Mutating a Minibinder Against Ribosomal Protein uL30

The target is the large ribosomal subunit protein uL30 from a Flavobacteriia bacterium.

Target sequence: MLLQLQNKEVFQWIKYSTVKINRMETIKIKQIRSAIKRPADQKATIKALGFRRLNHIVEKEVTPQILGMINKVKHLIIVVD

Starting minibinder sequence: SKVDRVFDKVEDHGDDFIDDVEKYARGNKKLKLRLLKKFVNRMKRVFKKYIDSKKKRRKAIRALNRFARLAAKYDKYDDLFTDFESSLNKILD

Co-folded model of the target and the binder:
């Protein structure tokens, strides 16, 4: 519960920061919940973000497309330092 | 990699298990337990095929048995699979 609230606030901050900052900034994200039982589009989004295993971290460029993908699966992932 | 193949199979067989339980076994504990045993047997074969280390395979089977005991009692499959996959990741990492 607390983790989900922090993720939502962090994602909102990232969208704001990306608009003001160079598109070449990156973000580290970690899949923390199983994609089992999730709709196929969420599973495809997890794979497209590069996640292969639960709890592994991927680094992505902060672009509108990447932010949209993160938002779609925000309940399965967190932003990490 | 062989480890990635294990996690692909957890997702595939996990989806099948949940789909079968929701479609056929709602309110039928005996059928749910049969479907759970099917999932466990499938995963044991996956572990034998893709986990080369006997020590890691033994640990993976223990994690699988823990998942099975909890899944027999509870239907919070999101949490149960998250815990199972997290345990496997620590074991196989």
């Amino acid at each position: 519960m607390l983790l989900q609230l922090q993720n939502k606030e962090v994602f909102q901050w990232i969208k704001y920061s990306t608009v003001k900052i160079n598109r070449m900034e990156t973000i580290k994200i970690k899949q923390i919940r199983s994609a089992i039982k999730r709709p196929a589009d969420q599973k495809a989004t997890i794979k497209a973000l590069g996640f292969r295993r639960l709890n592994h971290i991927v680094e992505k460029e902060v672009t509108p497309q990447i932010l949209g993908m993160i938002n779609k699966v925000k309940h399965l992932i967190i932003v990490v330092d | 990699s062989k480890v990635d193949r294990v996690f692909d199979k957890v997702e595939d067989h996990g989806d099948d298990f949940i789909d079968d339980v929701e479609k056929y076994a709602r309110g039928n504990k005996k059928l749910k337990l049969r479907l759970l045993k099917k999932f466990v047997n499938r995963m044991k074969r996956v572990f034998k095929k893709y986990i080369d280390s006997k020590k890691k395979r033994r640990k993976a089977i223990r994690a699988l048995n823990r998942f099975a005991r909890l899944a027999a009692k509870y239907d919070k499959y999101d949490d149960l699979f998250t815990d199972f996959e997290s345990s496997l990741n620590k074991i196989l990492d």

All structures and outcomes described here are computed predictions, and none has been tested by experiment.

The first trial introduces E11V into helix 1 of the binder, and predicted affinity is much higher. The original glutamate lies against target I36 and forms a salt bridge with target K43. Valine gives up the salt bridge but touches both residues, which suggests that this site is better served by a compact nonpolar group that can meet the isoleucine and the hydrocarbon stem of the lysine. Binder D15 still pairs with the charge of K43. It also settles against target K37, which gains a salt bridge from binder D19. The E11V variant becomes the best design so far.

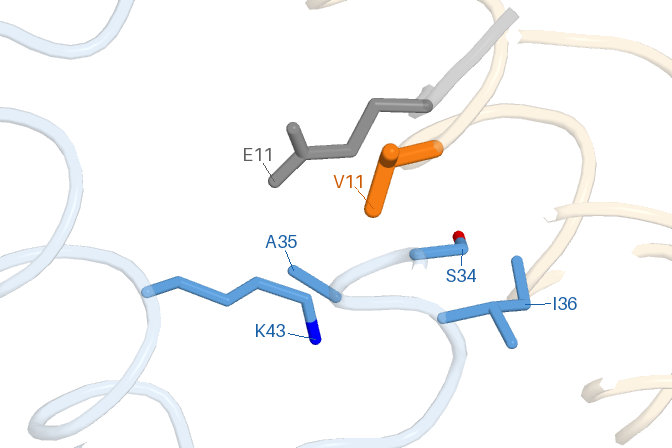
E11V with target S34, A35, I36 and K43, showing the old side chain in gray, the new one in orange and target residues in blue. Each close-up shows one of several predicted models, with close polar atoms joined by dashes; the text follows the consensus of the predictions, so the two can differ.

The next trial, Y74Q, is disfavored by the calculation. Neither side chain at this binder loop position makes lasting contact with the target. Even so, binder D15 no longer rests against target K37, and the salt bridge to that lysine passes from binder D19 to E22. The tyrosine may help position the binder's helices, an indirect role that the contacts cannot confirm. Y74 is retained.

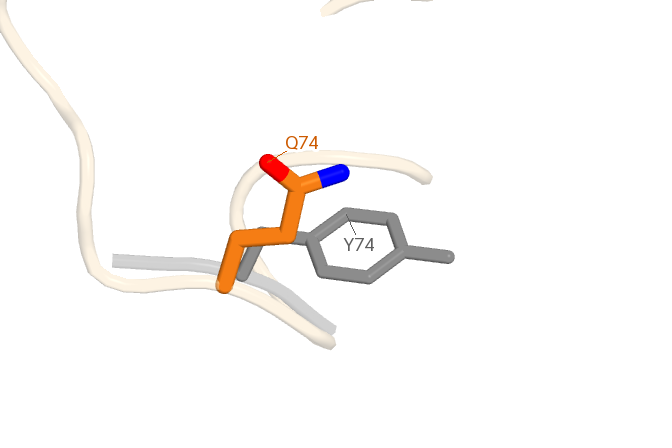
Y74Q, with no target residue near enough to be shown.

With K76D/S87A, predicted affinity is essentially unchanged. Binder position 76 lies in a loop and position 87 in helix 4, and neither engages the target before or after mutation. Even a charge reversal seems to matter little here, and the pair is not carried forward.

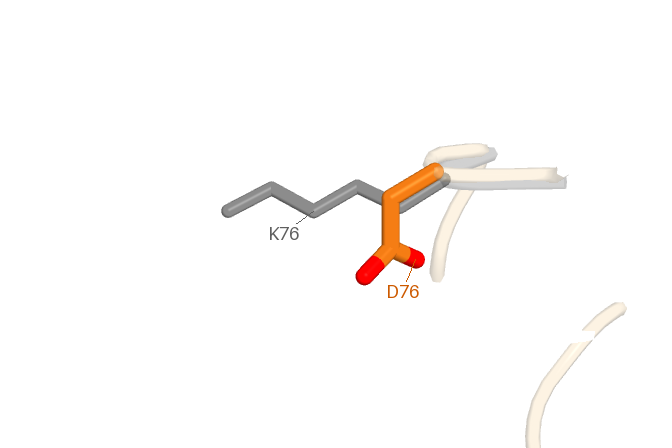
K76D, which has no target residue close enough to draw.

R58K, in binder helix 3, performs about as well in silico as the best design so far. The mutation preserves a positive charge at a position away from the interface. A hydrogen bond between binder N89 and target H56 disappears at no evident cost. The design keeps R58.

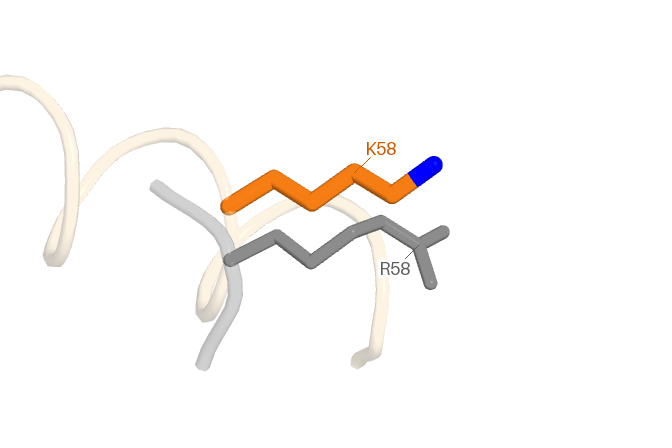
R58K, with no target residue in drawing range.

The double mutation F7R/D93N underperforms badly in silico. Beforehand, F7 in binder helix 1 lies against target R53, while D93 at the binder's C terminus forms a salt bridge with the same arginine. The variant cannot be placed reliably on the target, so its contacts are unknown. Adding a positive charge and removing a negative one beside an arginine is plausibly repulsive, but the trial does not separate the two effects. Both mutations are discarded.

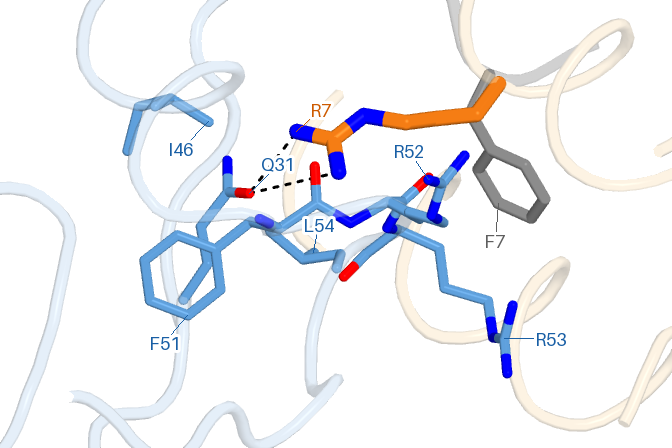
F7R shown with target Q31, I46, F51, R52, R53 and L54.

For A60S, predicted affinity is much lower. This residue in binder helix 3 has no consistent contact with the target as either alanine or serine, and the interface contacts offer no explanation. Serine is more polar and less inclined to form a helix, so a disturbance of the binder's own fold is one possibility. Alanine stays.

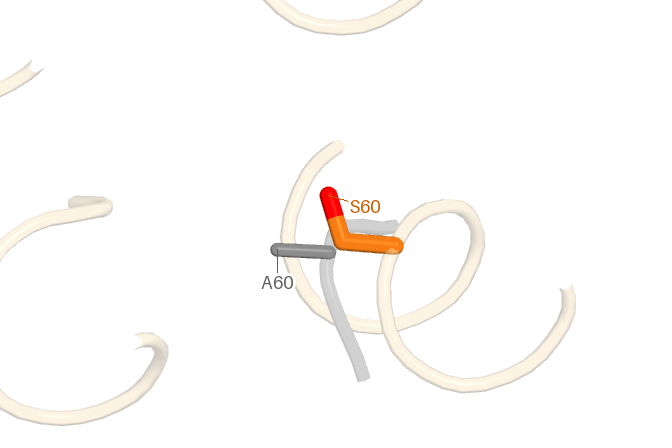
A60S, without any target residue close enough to appear.

The calculation strongly disfavors D15Y/E85Y. In the best design so far, D15 of binder helix 1 hydrogen bonds to the backbone of target K37 and forms a salt bridge with target K43. E85 of binder helix 4 hydrogen bonds to target S34 and lies beside target L54. With tyrosines at both positions, no dependable model of the complex emerges. Bulky, uncharged rings probably cannot reproduce what the carboxylates do, although either mutation could be responsible. Neither is kept.

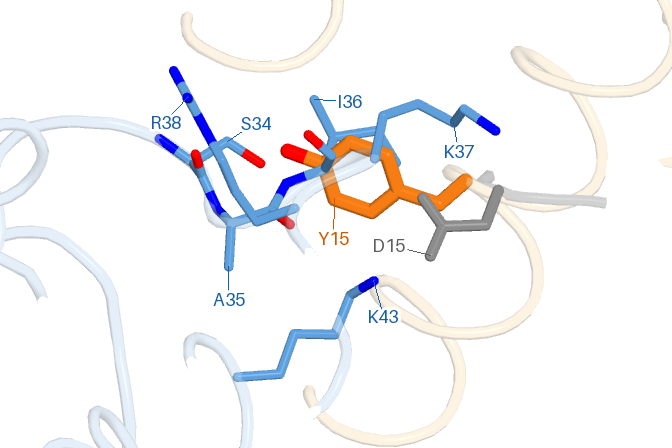
D15Y, with the variant laid onto the earlier design's pose, beside target S34, A35, I36, K37, R38 and K43.

Tested alone, S87A leaves predicted affinity about where it was. This position in binder helix 4 again stays out of contact with the target. A salt bridge appears elsewhere, between binder D4 and target R52, but brings no discernible benefit, and the mutation is not adopted.

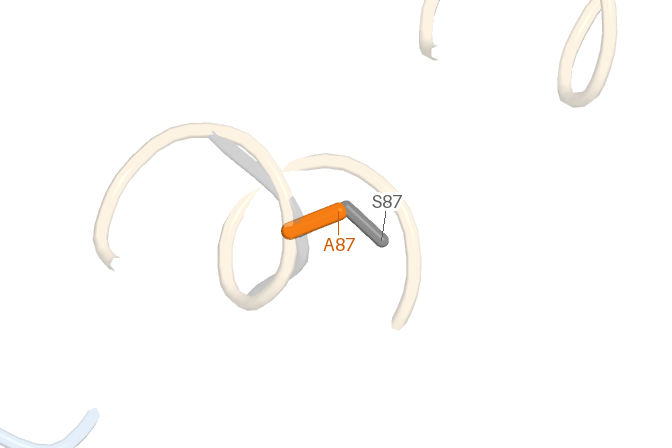
S87A, with no target residue near enough to draw.

In the trial of D15V, predicted affinity drops sharply. Valine touches target I36 and K43, but it can make neither the aspartate's hydrogen bond to the target K37 backbone nor its salt bridge with K43. The neighborhood also rearranges, as binder V11 and I18 lose contact with I36 and binder E22 replaces D19 as the partner of K37. This single mutation suggests that the carboxylate at position 15 anchors helix 1, in keeping with the D15Y/E85Y result. Exchanging an acid for valine thus has opposite effects at binder positions 11 and 15, only one helical turn apart. D15 is retained.

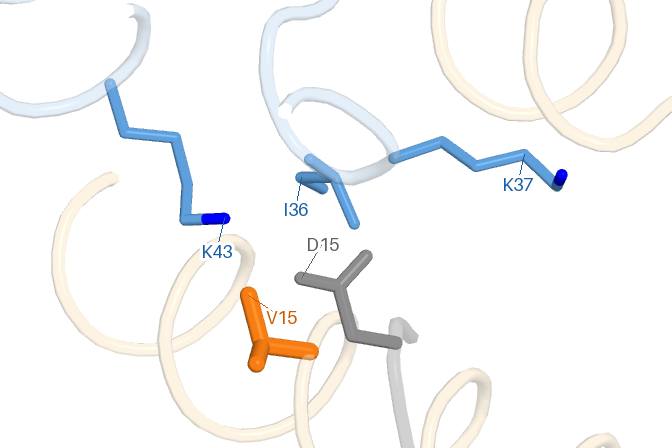
D15V alongside target I36, K37 and K43.

N89S/D93A is neither favored nor disfavored by the calculation. In binder helix 4, N89 touches target R53 and hydrogen bonds to target H56 and the backbone of target L54. Serine preserves only the backbone bond. At the binder's C terminus, alanine gives up the salt bridge to R53 and merely grazes that residue. Unless the two mutations offset each other, the lost interactions appear dispensable, perhaps because water can readily take their place. The best design so far is unchanged.

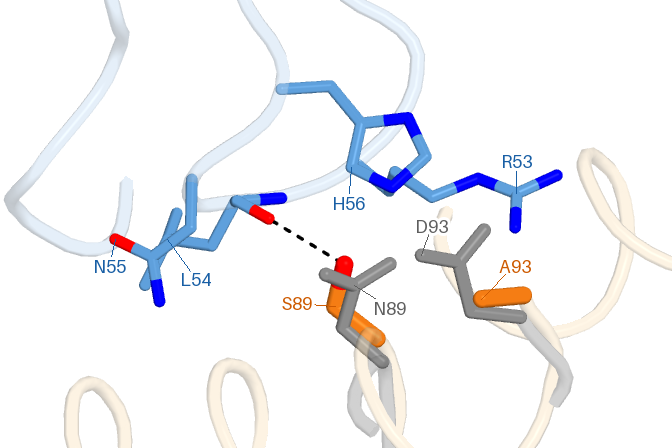
N89S/D93A with target R53, L54, N55 and H56.

S1D/F81V gives a much lower predicted affinity. At the binder's N terminus, aspartate turns a glancing contact with target R53 into a salt bridge. In binder helix 4, valine still reaches target I36, but offers far less surface than phenylalanine. Binder I18 also loses contact with I36, and binder D15 no longer lies against target K37. Looser packing around I36 is a reasonable inference, though the effect of F81V is not isolated. The pair is dropped.

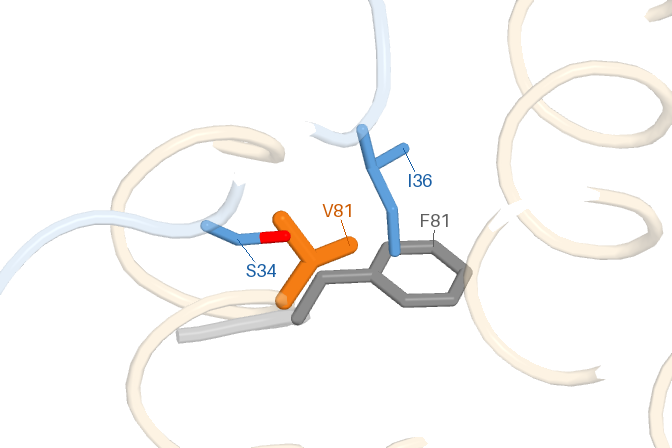
F81V near target S34 and I36.

The combination D4E/F81W also underperforms by a wide margin in silico. The longer acid at position 4 of binder helix 1 shifts its salt bridge from target R53 to R52, and binder D8 pairs with R52 as well. Tryptophan at binder position 81 maintains contact with target I36, but binder D15 and D19 lose part of their hold on target K37. Phenylalanine may fit this space better than either a smaller or a larger side chain, with the caveat that each replacement comes with a second mutation. D4 and F81 remain.

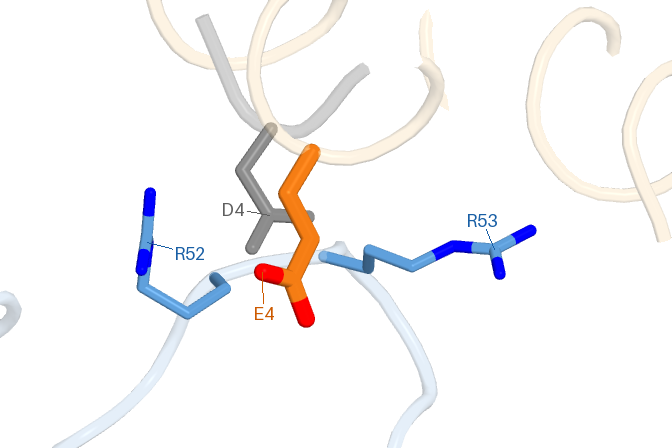
D4E with target R52 and R53.

On its own, F7I is strongly disfavored by the calculation. The phenylalanine in binder helix 1 lies against target R53, whereas isoleucine loses that contact and only brushes target R52. Binder D15 also slips from its close fit against target K37, and binder N89 loses its hydrogen bond to target H56. A flat aromatic ring can stack against an arginine, which may explain why neither a branched aliphatic residue here nor arginine in the earlier pair replaces it well. F7 is kept.

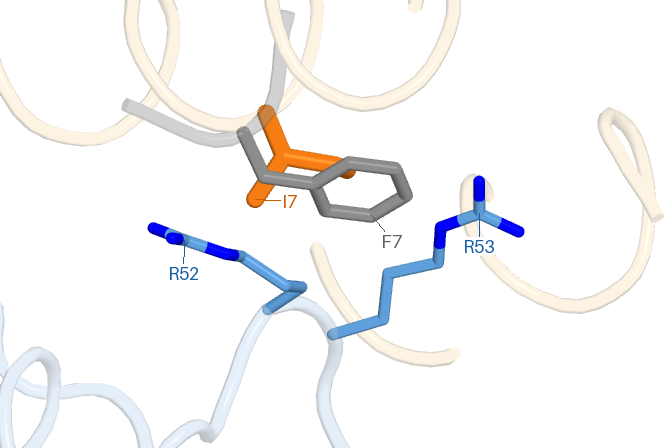
F7I next to target R52 and R53.

Predicted affinity is far lower for Y77A. The tyrosine in binder helix 4 makes only marginal contact with target I36, and alanine has no regular contact with the target. The wider losses fall on binder helix 1, where I18 leaves target I36, D15 no longer rests against target K37, and D19 loses its salt bridge to that lysine. The ring may therefore brace the residues that meet this target loop. Y77 stays in place.

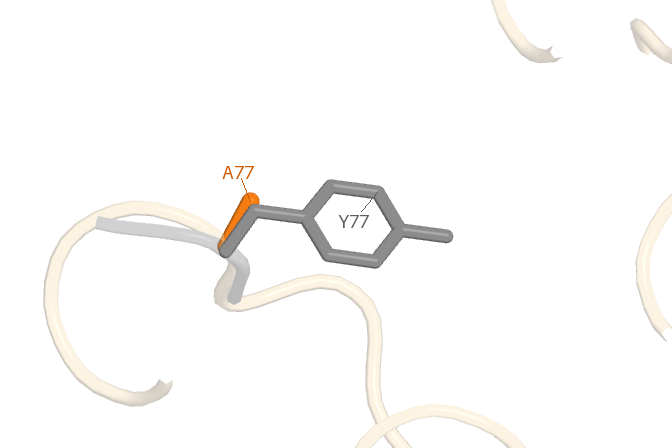
Y77A, with no target residue close enough to be included.

V11Y/D79E performs far worse in silico than the best design so far. At binder position 11, tyrosine touches target A35 and I36 but loses valine's contact with target K43. In binder helix 4, glutamate at position 79 fails to keep the aspartate's salt bridge with target R33. The ring may be too large for a site that suits valine, and the longer acid may be poorly aligned, but their contributions cannot be separated. Neither is carried forward.

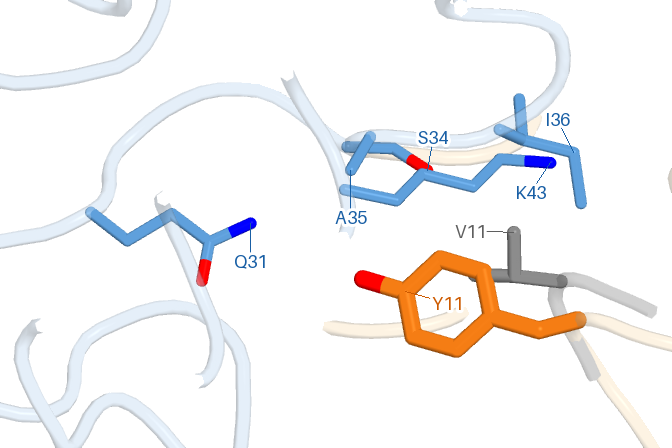
V11Y among target Q31, S34, A35, I36 and K43.

The single mutation N89T is favored by the calculation. Like asparagine and serine, threonine at this position in binder helix 4 hydrogen bonds to the backbone of target L54. It gives up the asparagine's contacts with target R53 and H56, but now nestles against L54, while binder D93 comes to lie against H56. Threonine's methyl group plausibly adds a nonpolar contact that serine cannot supply. N89T joins E11V in the best design so far.

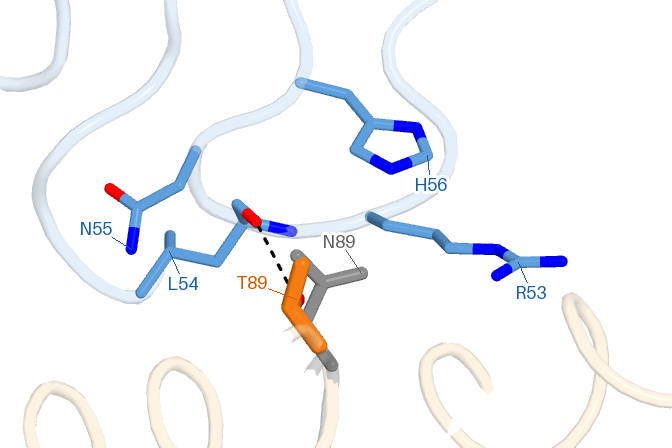
N89T with target R53, L54, N55 and H56.

I18Q makes no appreciable difference to predicted affinity. Both side chains lie against target K37 from binder helix 1, suggesting that glutamine's methylene groups can stand in for isoleucine beside the lysine. New contacts between binder V3 and target R53, and between binder D78 and target R38, yield no net gain. The design retains I18.

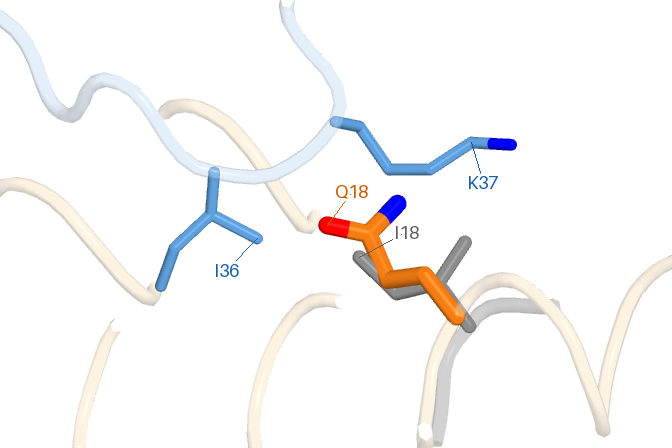
I18Q beside target I36 and K37.

With D78E/S86A, both in binder helix 4, predicted affinity is higher. D78 forms a salt bridge with target R33, whereas the longer glutamate pairs with target R38 and also lies against target I36. Alanine at binder position 86 loses the serine's hydrogen bond to target N55 and only skims L54 and N55. The glutamate's added reach may help, as may the greater helix propensity of both new residues, but neither mutation is tested alone. Both are carried forward.

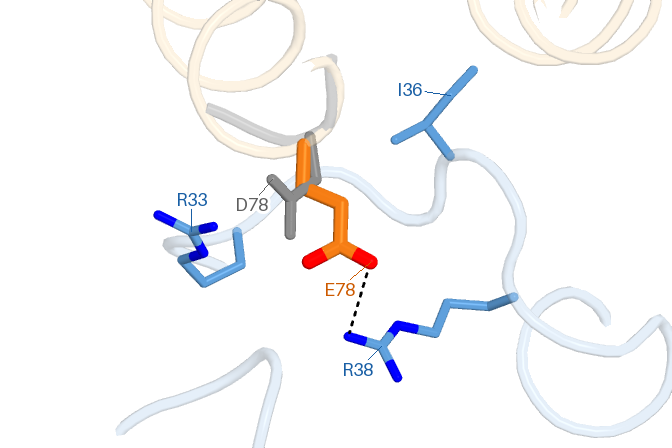
D78E with target R33, I36 and R38.

The best design overall is E11V/D78E/S86A/N89T. Its interface is confidently modelled, and its predicted affinity is much higher than that of the starting minibinder.

Final sequence: SKVDRVFDKVVDHGDDFIDDVEKYARGNKKLKLRLLKKFVNRMKRVFKKYIDSKKKRRKAIRALNRFARLAAKYDKYEDLFTDFEASLTKILD

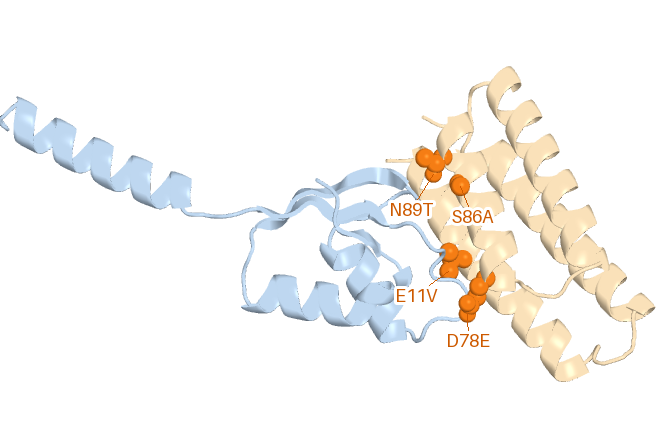
The whole final complex, with the target in pale blue, the binder in pale orange and side chains that differ from the start as orange spheres.

For this target, the predictions favor a binder that combines nonpolar contact around target I36 with acids matched to the nearby lysines and arginines. Binder helix 1 is best served by a small nonpolar residue at position 11, against target I36 and K43, and by aspartate at position 15, which engages K43 and the target K37 backbone. An aromatic ring is favored at binder position 7, against target R53, while position 18 accepts isoleucine or glutamine. Binder D4, D8 and D19 pair with target R53, K47 and K37, respectively.

On binder helix 4, threonine is favored at position 89, where it both touches and hydrogen bonds to target L54. Glutamate at 78, reaching target R38, is favored together with alanine at 86. The evidence from paired mutations also supports keeping binder F81 against target I36, binder D79 opposite target R33 and binder E85 beside target S34, though less conclusively.

The calculations argue against removing the charge at binder position 15 or the ring at position 7 and, more tentatively, against a bulky residue at 11 or a change of size at 81. They also favor preserving binder A60, Y74 and Y77, despite little or no direct contact with the target. An extra salt bridge does not by itself ensure a higher predicted affinity, and the designs that fare best keep a close fit around target I36 and K37.